# Designing a nanobody against an HK97 gp10 family phage protein

The target is an HK97 gp10 family phage protein: MSIVQIDSLADAINQELSLYSASVTKKTKSNVDKVSKEVDEEIKKHITFKQPTGKYVKAFRINNSYEGPFTKRKTWHVKSPYYRLTHLLEKGHALAGGGRTKAYPHIKYGEDLAKKRMEQLTKEAVQGD

The starting nanobody, numbered sequentially along its chain: QVQLVESGGGSVQAGGSLRLSCAASGSTSSILAMGWFRQAPGKEREGVAALTRLIGLTYYADSVKGRFTVSLDNAKNTVYLQMNSLKPEDTALYYCAALVDISDDPDIPEYLHYWGQGTQVTVSA

Computed backbone of the complex, before any changes:
């Protein structure tokens, strides 16, 4: 929950077909870059809790976590020490003495967007060849 | 380890104010959140107010919203509960609590809770 992986979904399609266009690979990797920025924006859009200093949002990072001949992965995450807040904010927490802190879902929307957008854009990239 | 010491409880007439304090000591840099809980006789313990240490996000029970304010002095590692417009229904034993995340894995938190001994608040009609 503290991270969102943006993977080239076309990796499975490319491997199954055994045949692949350099154009489709380039489009798919470019789409990983595009969707990673969309994920960051979507998460920010769904932040409903007050941020007096903005330190949490300033801790958002996108890393290039892997790139191979046919695949790319970027990882959206929150840098230290603010990553410790992600689960508490996203899910809330049942307190041992009773009661529960409020949940502020935001990362889930980025994760959902990443899955939908990568599937859509990968299909478009394959079909355009 | 974290130790929590509450102070500031007492008796007050309805409409009055009290300020509770909770000083944290020990491994205080590991504290993710601090807060206040209360338990009235014959009732379950309930959360009253809390805040996150790193960003100062606050949570309040609906029954105290607008009347109580939680705040933190990071330099003193002390959380406060300012209780205004007190009602007889606010009579309870008030506990300070701290939430600590001991995990190094950003995806799998491991929370520990530390509790103070409690301080009595009594509000007379």

All structures and binding effects here are computed predictions that only experiments could confirm.

## The helical face and its edges

What do L32M, I55G and Y111A do to the starting design, our first template? The binder's L32, in the CDR1 loop, rests on target R84, L85 and L88, and I55 in CDR2 on target Y56, Y82 and L85. Y111 in CDR3 touches target H93 and hydrogen-bonds to the L88 backbone.

The variant is predicted to bind much more weakly and has no reliable pose. Glycine and alanine probably strip away useful packing surface.

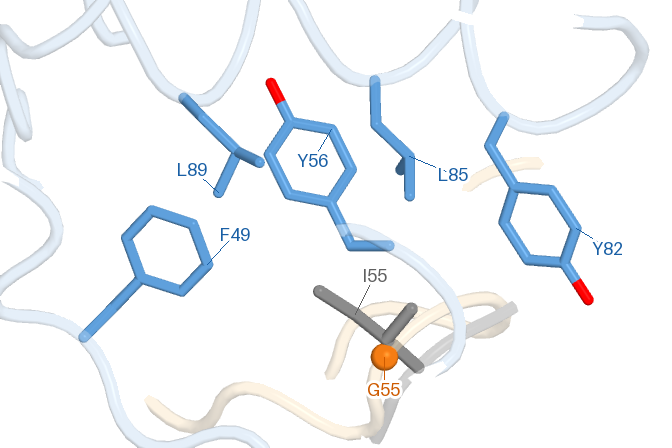
I55G, overlaid on the template's pose near target Y56, Y82 and L85, with the old side chain gray, the new one orange and target residues blue. Only one of the repeated predictions is pictured each time, with dashes for its possible hydrogen bonds; the text goes by what most predictions agree on, which may be fewer bonds.

How about Y59E and D107Y? Y59 in CDR2 lies against target T101, K102 and Y104, while D107 in CDR3 hydrogen-bonds to the backbone of target M1 and S2.

The pair is predicted to strengthen binding and joins the template. E59 touches and hydrogen-bonds to target Y104, and Y107 meets target I3. A carboxylate is a good partner for a tyrosine hydroxyl, though either mutation could be responsible.

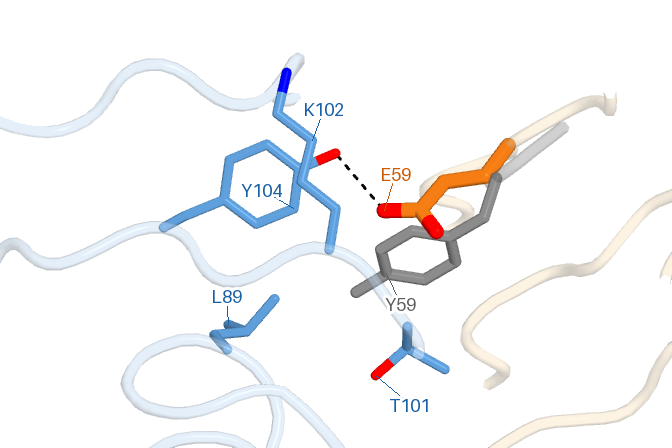
Y59E beside target T101, K102 and Y104.

What follows from L32A, I55T and Y111E? In this template L32 touches target R84, I55 sits among target F49, Y56, Y82 and L85, and Y111 still engages target L88 and H93.

Predicted binding falls sharply, with no dependable placement. Smaller or more polar side chains probably suit these largely hydrophobic partners poorly.

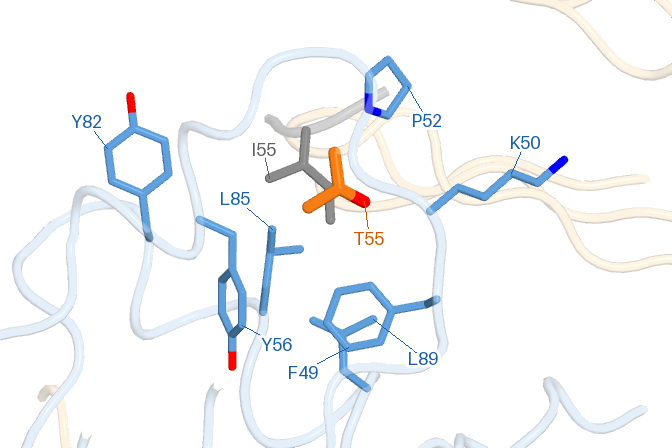
I55T among target F49, Y56, Y82 and L85.

What happens with L54I, Y107M and Y111W? L54 in CDR2 nestles against target P81, Y82 and L85. Y107 touches target I3, and Y111 bonds to the backbone of target L88.

These mutations are predicted to weaken binding greatly, leaving the pose uncertain. Similar chemistry may not be enough: isoleucine branches closer to the backbone than leucine, and tryptophan is bulkier than tyrosine and lacks its hydroxyl.

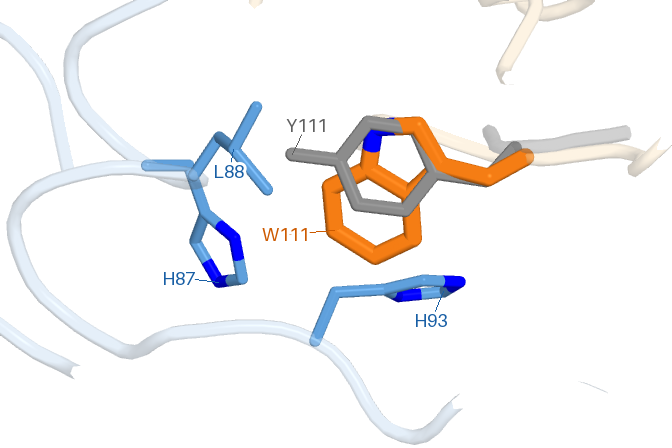
Y111W, overlaid on the template's pose, with target H87, L88 and H93.

How does CDR3 respond to D101A and P109S? D101 forms a salt bridge with target R84, and P109 leans on target H87.

Much weaker binding is predicted, and no clear pose emerges. Alanine cannot pair with the arginine's charge, and losing proline's rigid ring may loosen the loop.

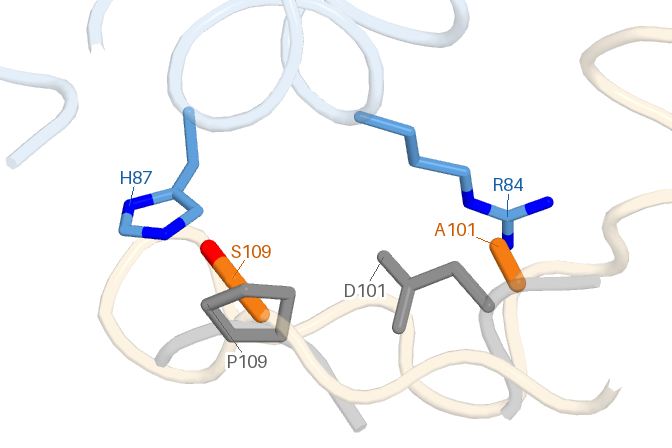
P109S and D101A with target R84 and H87.

## Around the target's L85, L88 and L95

What comes of A33I, G56Y and H113I? A33 in CDR1 has no stable contact, G56 in CDR2 grazes target P52, and H113 in CDR3 touches target H93 and A96, hydrogen-bonding to the former.

This design is predicted to bind more tightly and becomes the template. I33 reaches target L88, as L32 now does too, and I113 settles on target L95. The binder's Y56 only brushes target P52 and T53. Added hydrophobic packing plausibly outweighs the hydrogen bonds lost at binder positions 103, 111 and 113, and P106's lost contact with target Y83.

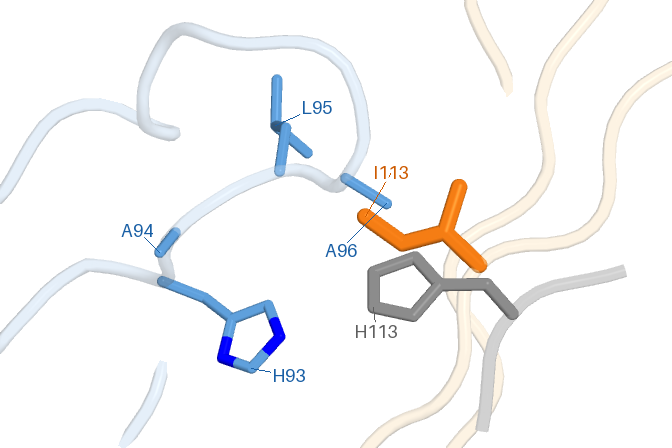
H113I beside target H93, A94, L95 and A96.

What is the effect of T52S and L54I in CDR2? T52 touches target L85, and L54 fits against target P81, Y82 and L85.

The pair is predicted to weaken binding severely, with no trustworthy pose. Both mutations are chemically modest, which suggests that exact shape matters around target L85.

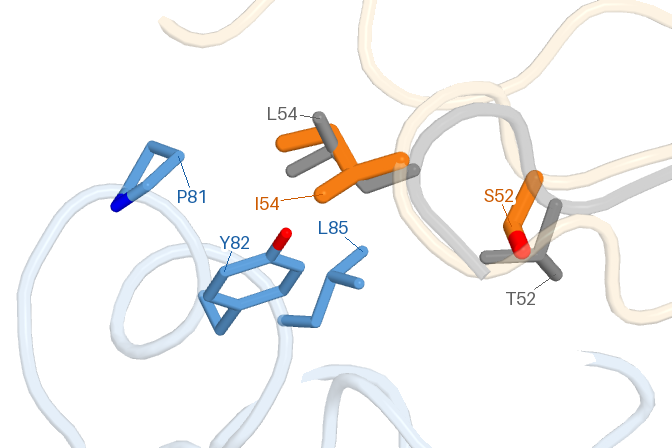
L54I and T52S near target P81, Y82 and L85.

How do L32Y, Y56S and L99I fare? L32 lies on target L85 and L88, the binder's Y56 skims target P52 and T53, and L99 in CDR3 contacts target L88 and H93.

The variant is predicted to bind far more weakly and cannot be placed with confidence. A tyrosine ring or a differently branched chain may disturb the fit around target L88.

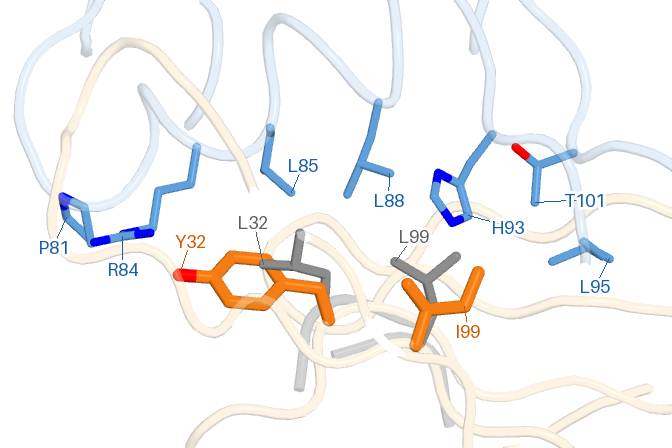
L32Y and L99I with target L85, L88 and H93.

What about I55R, L57I and I113N? I55 touches target Y56, Y82 and L85, L57 in CDR2 meets target F49, K50 and Y104, and I113 rests on target L95.

Modelled binding is much weaker, and the pose is unresolved. Putting a charge and a polar amide against hydrophobic partners is a likely cost.

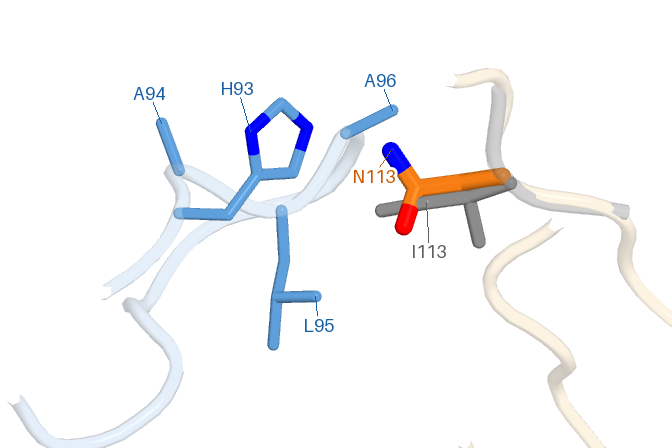
I113N, overlaid on the template's pose, near target H93, L95 and A96.

## The flanking loops and the helix between them

Where do E59Y, Y107D and E110K lead? E59 hydrogen-bonds to target Y104, Y107 now only grazes target S2 and I3, and E110 in CDR3 has no consistent partner.

This trial is predicted to weaken binding. Y59 touches target T101 and Y104, D107 regains its bonds to target M1 and S2, and K110 stays unengaged. Other CDR3 contacts shift, and the binder's L32 and T52 lose target L85. Giving up E59's hydrogen bond may matter, but the charge reversal at 110 could contribute too.

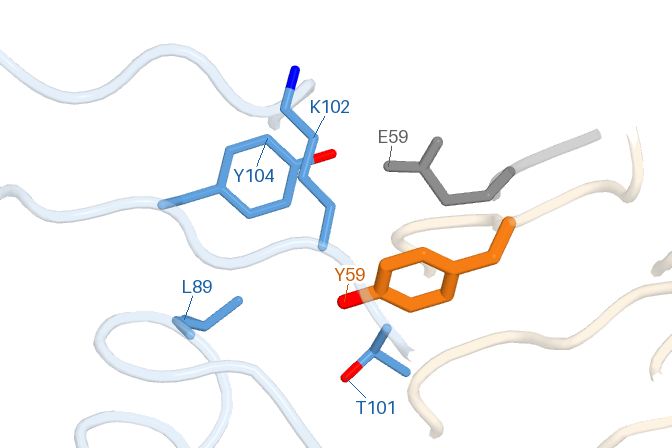
E59Y beside target T101, K102 and Y104.

What do I55R, L99R and D101G bring? I55 sits against target Y56, Y82 and L85, L99 touches target L88 and H93, and D101 pairs with target R84.

They are predicted to weaken binding greatly, and no convincing pose remains. Burying arginines at hydrophobic sites while removing a salt bridge is probably expensive.

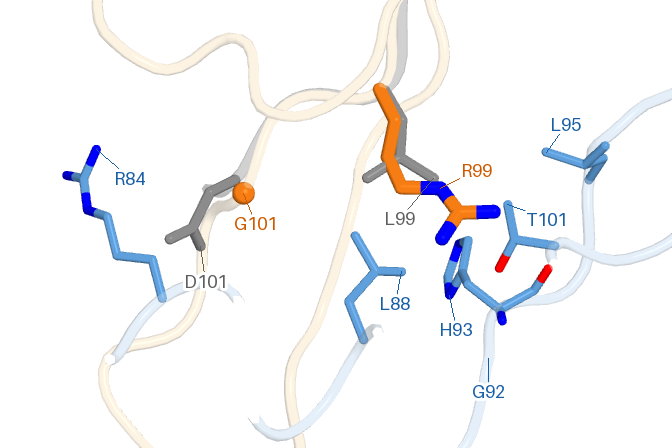
L99R and D101G, overlaid on the template's pose, with target R84, L88 and H93.

How does the template take L32S, L54I and I113Y? L32 contacts target L85 and L88, L54 meets target P81, Y82 and L85, and I113 touches target L95.

The result is much weaker predicted binding, without a reliable pose. Every trial containing L54I has gone this way, which casts suspicion on it, although it never appears alone.

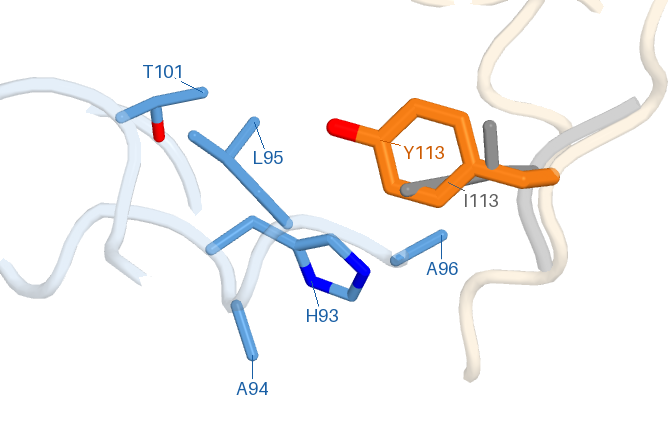
I113Y near target H93, L95 and T101.

What changes with L99Y and Y111R? L99 lies against target L88 and H93, and Y111 against target H87 and H93.

The variant is predicted to bind more weakly. Y99 keeps only target H93, and R111 moves to target L88. The binder's P106 regains target Y83, but L32 loses target L85 and I55 loses target Y56, suggesting that changes in CDR3 unsettle the other loops.

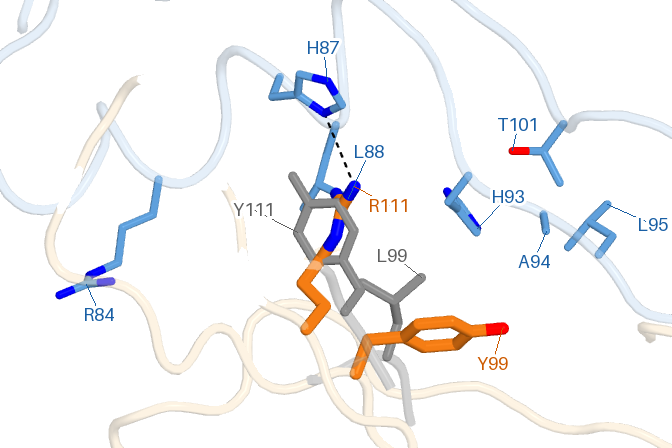
Y111R and L99Y with target H87, L88 and H93.

## CDR2 and the surface near the target's F49

What results from Y56R, L57F and Y107I? The binder's Y56 brushes target P52 and T53, L57 contacts target F49, K50 and Y104, and Y107 skims target S2 and I3.

Binding is predicted to weaken sharply. R56 grazes target P52, F57 keeps the leucine's partners, and I107 has no lasting contact. Elsewhere, D101 adds packing against target R84 and L32 loses target L85. These modest shifts do not explain so large a drop.

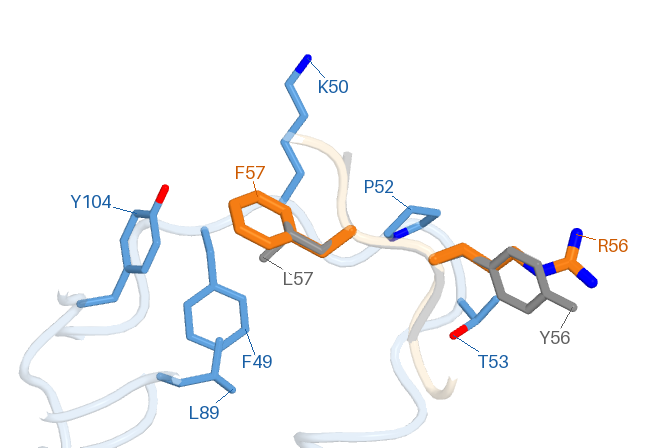
L57F and Y56R near target F49, K50, P52 and Y104.

And T52V with L57V? T52 touches target L85, while L57 spans target F49, K50 and Y104.

This pair is predicted to weaken binding. V52 still meets target L85, but V57 retains only target F49. Valine's shorter reach at 57 is a plausible cause, though losing the hydroxyl at 52 may also count.

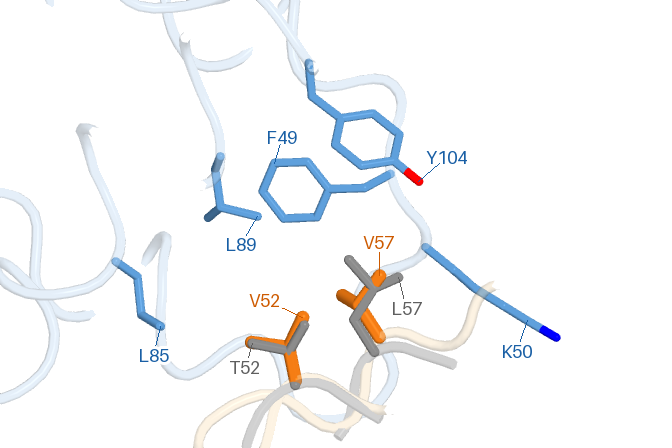
L57V and T52V with target F49, K50, L85 and Y104.

What do T28I, T52F and E110V do? T52 rests on target L85, while T28 in CDR1 and E110 have no stable target partners.

The variant is predicted to bind more tightly and becomes the template. F52 reaches target L89, and I28 and V110 remain unengaged. In CDR3, S103 recovers a backbone hydrogen bond to target R84, and P106 returns to target Y83. The phenyl ring may fill space that serine, threonine and valine cannot, but its effect is not isolated.

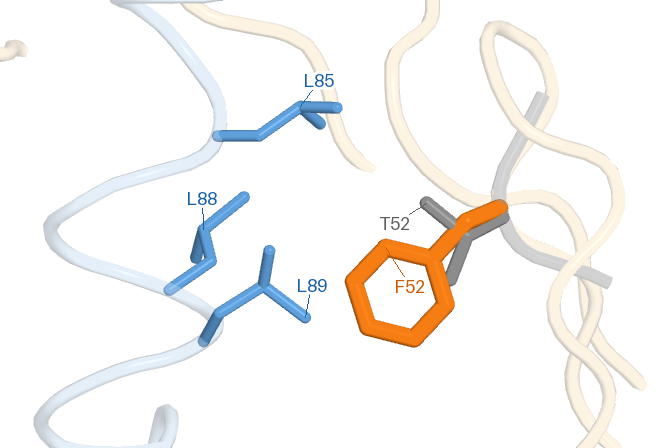
T52F beside target L85, L88 and L89.

## What this target wants

The best design carries T28I, A33I, T52F, G56Y, Y59E, D107Y, E110V and H113I: QVQLVESGGGSVQAGGSLRLSCAASGSISSILIMGWFRQAPGKEREGVAALFRLIYLTEYADSVKGRFTVSLDNAKNTVYLQMNSLKPEDTALYYCAALVDISDDPYIPVYLIYWGQGTQVTVSA

It is predicted to bind much more tightly than the starting nanobody, with moderate confidence in the modelled interface.

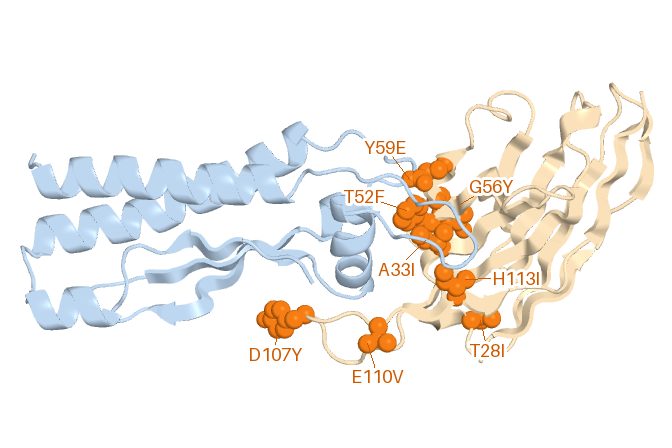
The whole final complex, with the target pale blue, the binder pale orange and side chains that differ from the start as orange spheres.

The predictions favor a closely fitted hydrophobic cover for the target's Y82, L85, L88 and L89. The binder supplies it with leucines at 32, 54 and 99, isoleucines at 33 and 55, and phenylalanine at 52. Around that center, L57 reaches target F49, K50 and Y104, Y111 lies against target H87, L88 and H93, and I113 joins framework F37 on target L95.

The favored polar residues have specific partners: acidic D101 for target R84, and E59 for target Y104. Binder positions 28 and 110 make no stable contact, so their value is unclear.

The predictions disfavor shrinking the central side chains, placing charged or polar groups on hydrophobic patches, and removing the salt bridge. Even swapping leucine for isoleucine deserves caution. Because every trial combines mutations, these preferences are better supported as a pattern than at any single position.